The target is sperm flagellar protein 1 from Euteleostomi, and the sequence used may cover just one of its domains.

Target sequence: MANRELDEESLQELYGWVDAIPLSRPKKNITRDFSDGVLAAEVVKFYFPKMVEMHNYVPANSTQQKLSNWGHLNRKVLNKLNFSIPEDMIRKIVQCTPGMVELVLLPLRQKIEEKQKQSKVSLHRCVPQFPRFQNRPARPSQRVGGG

The binder is a 74-residue minibinder that begins with this sequence: SDAEYERFVAEMDPEDLARKRAIERELGVDSPAFQRYFFRNREPALRRYLFSGDHPEIQRKVLRRAYRRWLAEQ

The two are predicted to dock like this:
């Protein structure tokens, strides 16, 4: 249930954050620029290169391809950040509904910052490391309420 | 600087500029001195994105607050 209003301070912080990330396309109109999902994938890749395979995201003008990009990002990337976007919200983003993509990018920024802080805390704790033999996230296998 | 401001205005998307000017006229804050003050006192990212979409309530709020601050500093 996303009933959040955008305010000036949050937008200023968000826009500064977006503007500082090197993106493949010009940053002219955040609603239009992000509507195909490719730039959102690039944002996550900038911070976590191993989480995102950019060949899965095709720059798009068609609604169907834009929905495919956002759906793939939602299922394969955002899930790993403990974050998901409702399908009706994705449709509004693809349709360039003003203000809608900001409602996704705001919590996305928070989730990225949370994951970065977990890495910094680990660095401060001198935790023993054993030789790399497998990289598997150790998440609890709890029942997740599927869409 | 004045040169930096003039370049920013010349490079701004024409529809975005028209939107900004229309709201400035609506609010009665369309003086050239204030327009330069607004540019100097806003982060580049906000200048870039704030008027690039149809967000009139937020756009009005930002301009009103900046104008009140400008008047207080005169």
């Amino acid at each position: 249930m996303a009933n959040r209003e955008l305010d000036e301070e949050s937008l200023q912080e968000l826009y500064g954050w977006v503007d500082a990330i090197p993106l493949s396309r010009p940053k002219k109109n955040i609603t239009r620029d992000f509507s195909d999902g490719v730039l959102a994938a690039e944002v996550v890749k900038f911070y976590f290169p191993k989480m995102v395979e950019m060949h899965n995201y095709v720059p798009a003008n068609s609604t169907q391809q834009k929905l495919s990009n956002w759906g793939h990002l939602n299922r394969k990337v955002l899930n790993k950040l403990n974050f998901s976007i409702p399908e009706d919200m994705i449709r509004k983003i693809v349709q360039c509904t003003p203000g809608m993509v900001e409602l996704v990018l705001l919590p996305l920024r928070q989730k990225i910052e949370e994951k970065q802080k977990q890495s910094k805390v680990s660095l401060h704790r001198c935790v023993p490391q054993f030789p790399r033999f497998q990289n598997r996230p150790a998440r609890p296998s709890q029942r997740v309420g599927g869409g | 600087s004045d040169a930096e401001y003039e370049r920013f205005v010349a490079e701004m998307d024409p529809e975005d500029l028209a939107r900004k000017r229309a709201i400035e006229r609506e609010l009665g804050v369309d003086s050239p001195a204030f327009q330069r003050y607004f540019f100097r006192n806003r982060e580049p990212a906000l200048r870039r994105y704030l008027f690039s979409g149809d967000h009139p309530e937020i756009q009005r709020k930002v301009l009103r607050r900046a104008y009140r601050r400008w008047l207080a500093e005169q």

The site centres on a helical stretch of the target bearing Glu8, Leu11, Gln12, Tyr15 and Asp19. Around it lie Leu6 and Asp7, the segment from Lys27 to Thr31, and Pro98, Gly99 and Glu102.

Every structure here is computed rather than measured, as is every verdict on whether binding rises, falls or holds. Each round is compared with the reference, the best design up to that point. Mutated positions always belong to the binder.

## Round 1: L46F

Is predicted binding to the target diminished in the L46F variant?

Result: No; it is enhanced. The starting design cannot be placed reliably on the target, but Phe46, in binder helix 4, settles against target Glu8, Leu11, Gln12 and Tyr15. Its broad, nonpolar ring probably covers this patch more fully than leucine can. This variant becomes the reference.

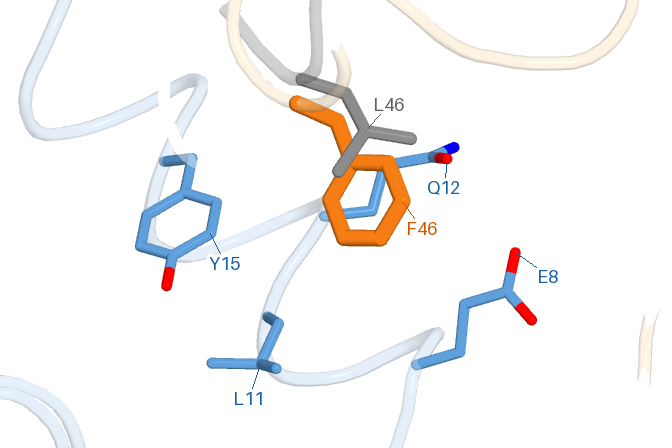
L46F beside target Glu8, Leu11, Gln12 and Tyr15, with the old side chain gray, the new one orange and target residues blue. The close-ups each come from a single predicted structure, whose polar contacts are dashed; the discussion ignores those that don't recur across predictions.

## Round 2: F46Y and I58Y

Do F46Y and I58Y together impair modelled binding?

Result: Yes, severely. In the reference, Phe46 covers its patch and Ile58, in helix 5, rests on target Leu6. With two tyrosines, no dependable binding arrangement emerges. Both mutations add bulk and a hydroxyl at packed positions, and this round cannot divide the blame.

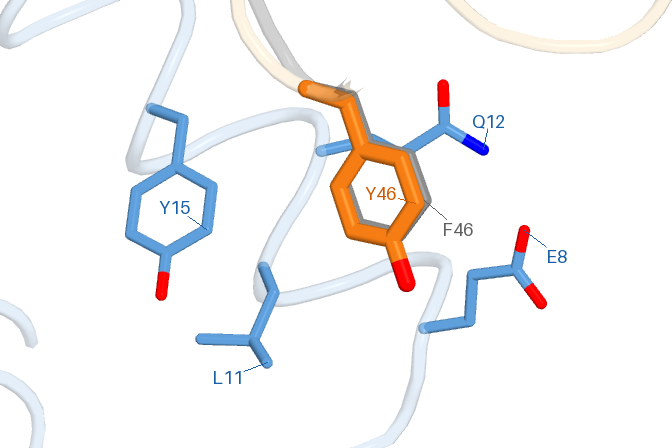
F46Y with target Glu8, Leu11, Gln12 and Tyr15.

## Round 3: K61R

If K61R were made, would you expect a stronger or weaker binder?

Result: Neither; the prediction is comparable to before. Lys61, in helix 5, forms a salt bridge with target Glu5, whereas arginine hydrogen-bonds to the backbone of target Leu6. One polar contact seems to stand in for another, and the reference keeps lysine.

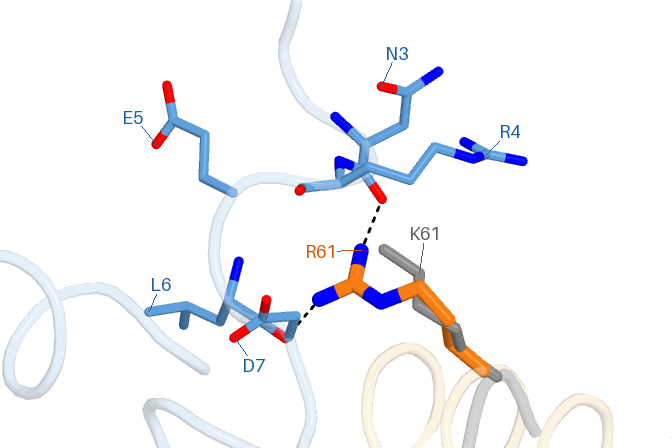
K61R near target Asn3, Arg4, Glu5, Leu6 and Asp7.

## Round 4: F46Y, S52F and V62I

Is computed binding diminished with F46Y, S52F and V62I?

Result: Yes, diminished. The binder docks differently, and Tyr46 has no consistent partner. Loop residue 52, whose serine hydrogen-bonds to the backbone of target Lys28, now lays a phenylalanine on target Leu11, Gln12 and Tyr15. In helix 5, Val62's packing on target Glu8 gives way to Ile62 grazing target Gln12. The same patch again hosts a phenylalanine, but the combination is not kept.

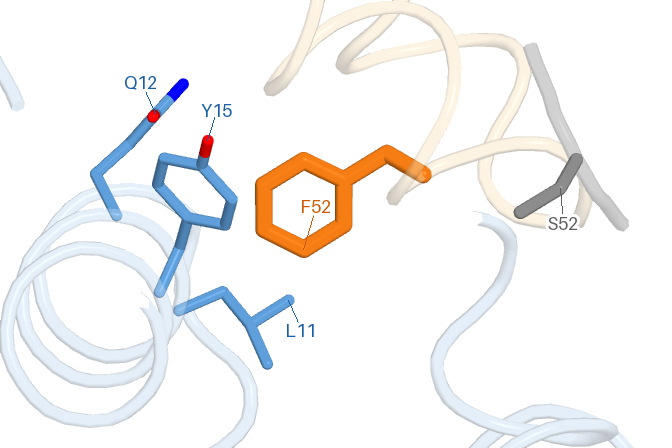
S52F with target Leu11, Gln12 and Tyr15, the old binder laid onto the new pose.

## Round 5: V62A and R65F

Do V62A and R65F impair predicted binding?

Result: Yes, it is impaired. In the reference, these helix 5 residues both meet target Glu8, Val62 closely and Arg65 only lightly. The variant's placement is uncertain. Shrinking the valine, removing a positive charge near a glutamate, or both may be responsible.

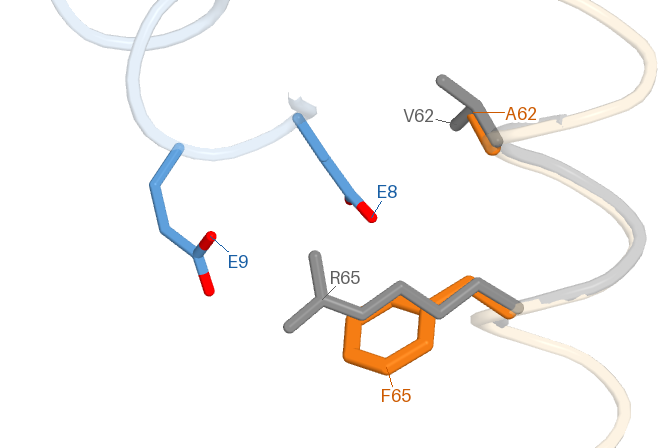
R65F and V62A near target Glu8 and Glu9, the variant laid onto the earlier design's pose.

## Round 6: F46Y

If F46Y were made alone, would you expect a stronger or weaker binder?

Result: Weaker, by prediction. One added hydroxyl is enough to leave the binder without a reliable position. Where Phe46 lies against target Leu11 and its neighbours, that hydroxyl may lack room or a hydrogen-bonding partner.

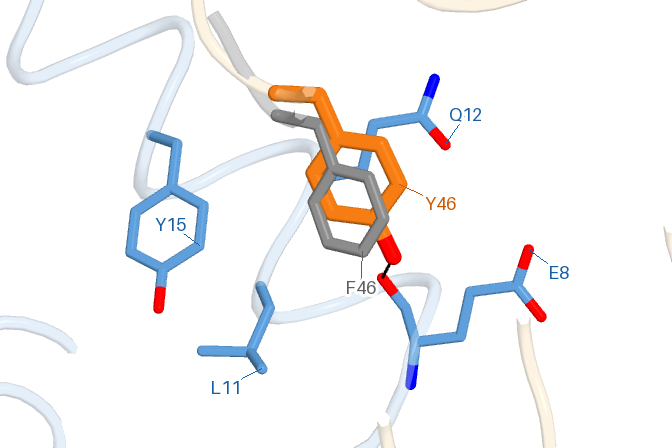
F46Y beside target Glu8, Leu11, Gln12 and Tyr15.

## Round 7: R42K, A45N and F46Y

Is modelled binding diminished in the variant with R42K, A45N and F46Y?

Result: Yes, greatly. In the reference, loop residue Arg42 forms a salt bridge with target Glu8, and Ala45, in helix 4, fits against target Tyr15 and Asp19. The variant finds no convincing fit. Its decline exceeds that of F46Y alone, suggesting a further cost from one or both other mutations.

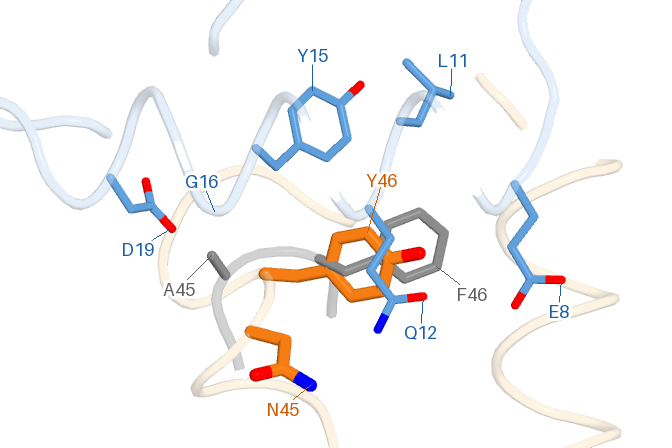
F46Y and A45N with target Glu8, Leu11, Gln12, Tyr15, Gly16 and Asp19.

## Round 8: F46V

Does F46V impair computed binding to the target?

Result: Yes, it is impaired. Valine holds on to target Gln12 but loses Glu8, Leu11 and Tyr15, and binder Arg42 loses its salt bridge. Elsewhere, binder Glu15 pairs with target Arg32 and binder Asp54 meets target Pro98, without making up the difference. A nonpolar side chain apparently needs enough reach here too.

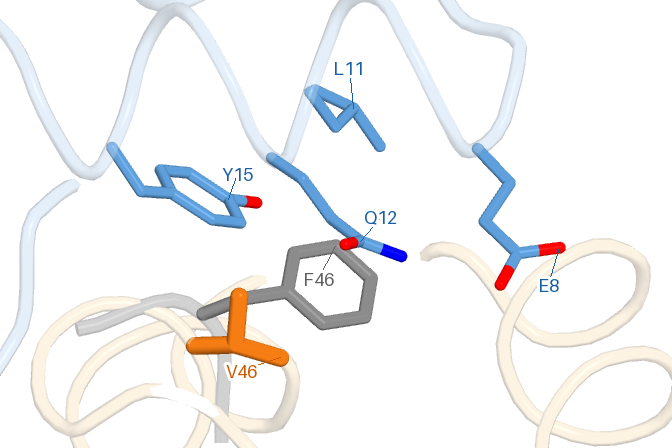
F46V against target Glu8, Leu11, Gln12 and Tyr15.

## Round 9: I58V

With I58V, would you expect a stronger or weaker binder?

Result: Weaker, in the model. Ile58 sits against target Leu6, while valine, one carbon smaller, only brushes target Leu6 and Leu11. The missing carbon probably loosens this hydrophobic contact.

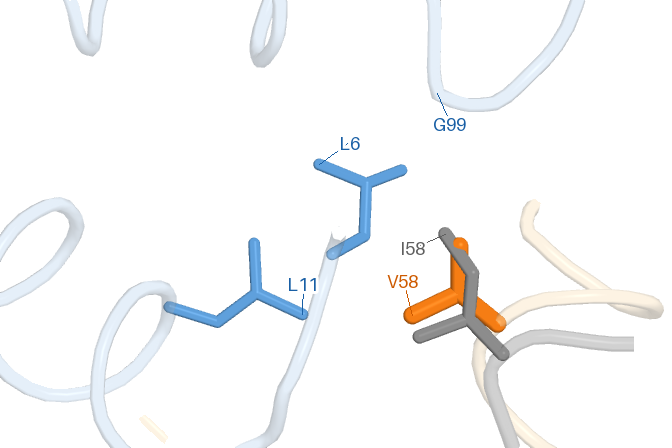
I58V near target Leu6, Leu11 and Gly99.

## Round 10: Y49R

Is predicted binding diminished in the Y49R variant?

Result: Yes, sharply. Tyr49, in helix 4, nestles among target Tyr15, Asp19, Lys27 and Ile30 and hydrogen-bonds to Asp19. With arginine, the complex cannot be modelled with confidence. Although arginine could in principle pair with the aspartate, it lacks the aromatic ring and may bring positive charge too near target Lys27.

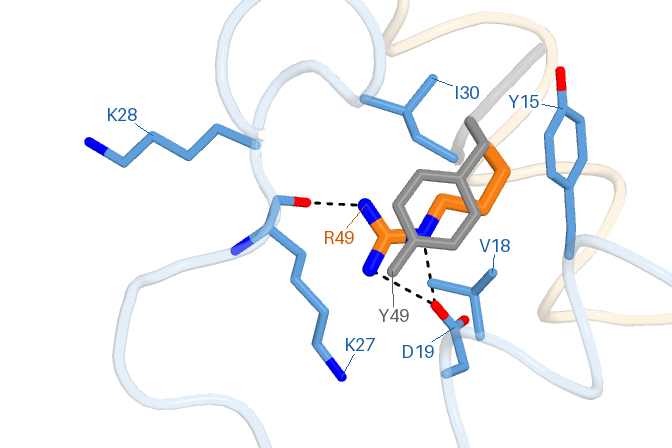
Y49R among target Tyr15, Val18, Asp19, Lys27, Lys28 and Ile30.

## Round 11: F46G

Does F46G impair modelled binding?

Result: Yes, heavily. Glycine offers no side chain to the patch Phe46 covers, and the binder has no well-defined placement. Glycine also tends to destabilize helices, which may add to the loss.

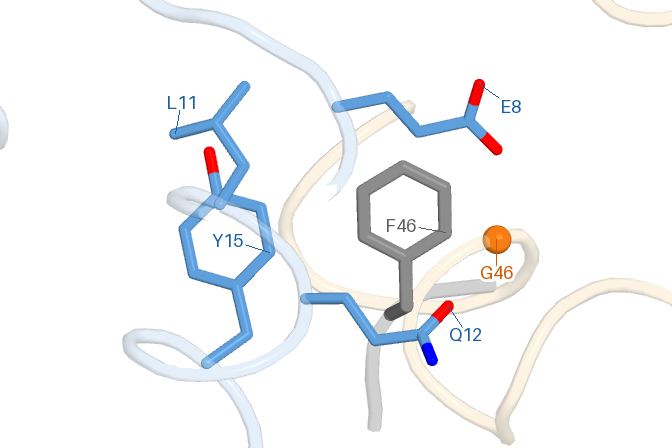
F46G with target Glu8, Leu11, Gln12 and Tyr15, the variant laid onto the earlier design's pose.

## Round 12: A45N and F46Y

If A45N and F46Y were made together, would you expect a stronger or weaker binder?

Result: Much weaker, by prediction. Again no trustworthy arrangement appears. The drop is larger than with F46Y alone, so A45N seems costly, at least beside Tyr46. Asparagine may be too large and polar for alanine's place against target Tyr15 and Asp19.

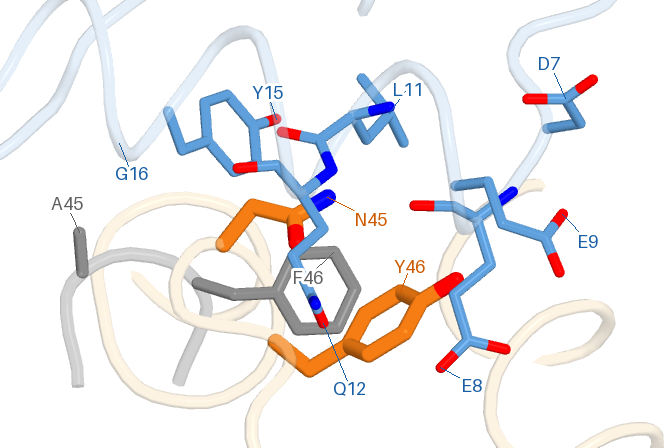
F46Y and A45N near target Asp7, Glu8, Glu9, Leu11, Gln12, Tyr15 and Gly16, the variant laid onto the earlier design's pose.

## Round 13: E43G and P56G

Is computed binding diminished with E43G and P56G?

Result: No; it is greatly enhanced. Both positions lie in loops. Glu43 leans on target Gln12, whereas Gly43 hydrogen-bonds to it through the backbone. Pro56 has no regular contact, while Gly56 skims target Pro98, on which binder His55 no longer packs. The glycines may let the loops settle better, and removing Glu43 may ease repulsion from an acidic surface, but neither mutation is tested alone. Both enter the reference.

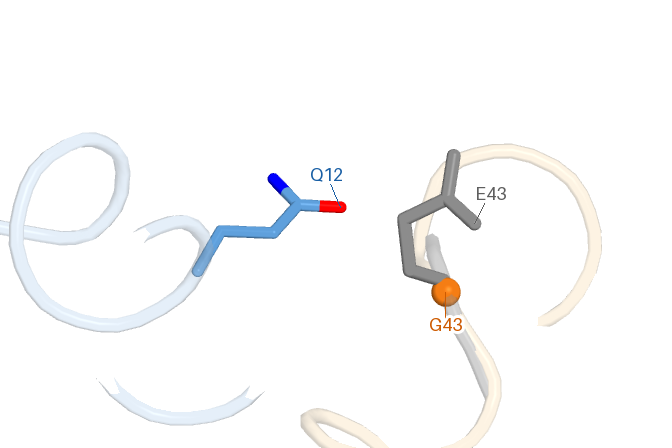
E43G beside target Gln12.

## Round 14: S52A

Does S52A impair predicted binding?

Result: No, it improves it. The loop gives up Ser52's hydrogen bond to the backbone of target Lys28, and Ala52 rests on target Asn29 instead. An exposed hydrogen bond competes with water and may be worth little, though the contacts do not fully explain the gain. Ala52 is carried forward.

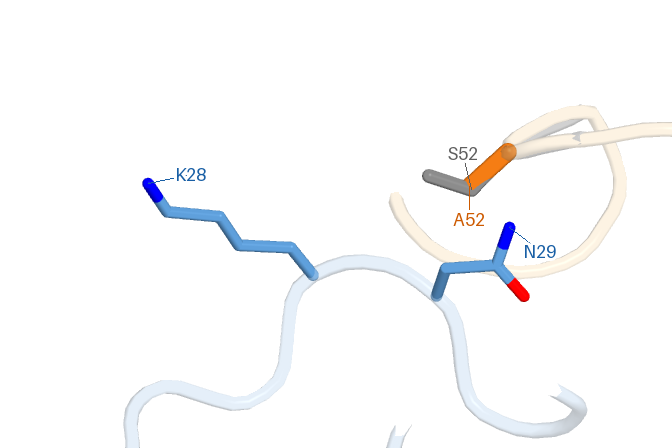
S52A with target Lys28 and Asn29, the old binder laid onto the new pose.

## Round 15: R42Q and H55L

With R42Q and H55L, would you expect a stronger or weaker binder?

Result: Neither; modelled binding is comparable to before. Gln42 loses arginine's salt bridge to target Glu8 and finds no lasting replacement. In the loop after helix 4, His55's hydrogen bond to target Glu102 yields to light leucine contacts with target Tyr15, Thr31, Pro98, Gly99 and Glu102. Those may offset the lost polar contacts. The reference stands.

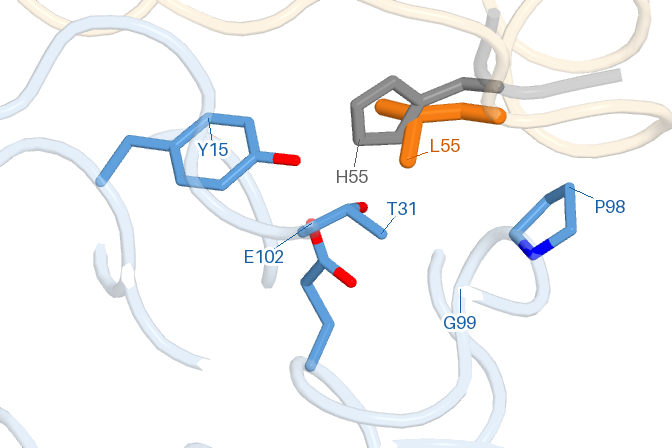
H55L among target Tyr15, Thr31, Pro98, Gly99 and Glu102.

## Round 16: R42Q, L50F and H55L

Is predicted binding diminished with R42Q, L50F and H55L?

Result: No; it is enhanced. In helix 4, Leu50 only grazes target Leu11 and Tyr15, while Phe50 presses against Leu11. Gln42 replaces the salt bridge with hydrogen bonds to target Glu8 and Gln12 and also packs on Glu8; Leu55 behaves as in round 15. Binder Val62 now meets target Asp7, and binder Arg69 forms a salt bridge with target Glu8.

Only L50F separates this variant from round 15, so it appears decisive in this background, probably by filling space beside target Leu11. All three mutations join the reference.

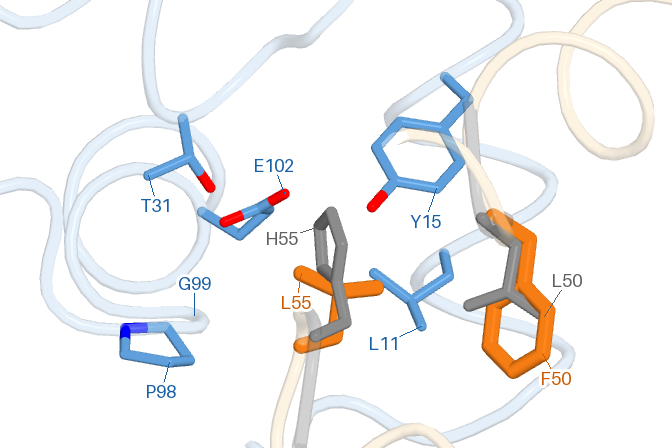
H55L and L50F with target Leu11, Tyr15, Thr31, Pro98, Gly99 and Glu102.

## Round 17: Q42P

Does Q42P impair computed binding?

Result: Yes, severely. Proline cannot make glutamine's hydrogen bonds to target Glu8 and Gln12 and has only a glancing contact with Gln12. Binder Gly43 also loses its backbone hydrogen bond to that residue, suggesting that the rigid proline reshapes the loop.

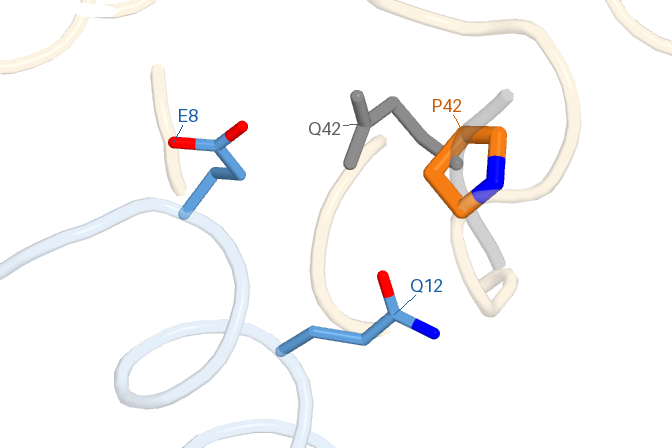
Q42P near target Glu8 and Gln12.

## What this target wants

The best design comes from round 16 and carries R42Q, E43G, L46F, L50F, S52A, H55L and P56G. It has a confidently modelled interface and is predicted to bind far better than the start.

Final sequence: SDAEYERFVAEMDPEDLARKRAIERELGVDSPAFQRYFFRNQGPAFRRYFFAGDLGEIQRKVLRRAYRRWLAEQ

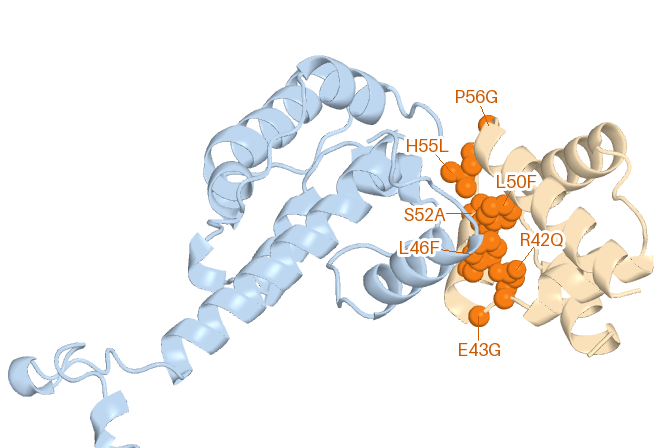
The whole final complex, with the target pale blue, the binder pale orange and side chains that differ from the start as orange spheres.

The predictions favor an aromatic core on binder helix 4: Phe46 on target Glu8, Leu11 and Gln12, Phe50 on target Leu11, and Tyr49 packing among target Tyr15, Lys27 and Ile30 while hydrogen-bonding to Asp19. Small Ala45 fits beside them. From helix 5, nonpolar Ile58 covers target Leu6, and Val62 meets target Asp7 and Glu8.

Around this core, the favored design uses polar groups. Gln42 and the Gly43 backbone hydrogen-bond to target Gln12, and Gln42 also to Glu8. Arg48 and Arg69 pair with target Asp19 and Glu8, respectively, though neither is tested by mutation. In the loops, the predictions favor alanine at 52 and glycines at 43 and 56 as a pair.

They disfavor tyrosine or smaller side chains at 46, arginine at 49, valine at 58, proline at 42 and, at least alongside Tyr46, asparagine at 45.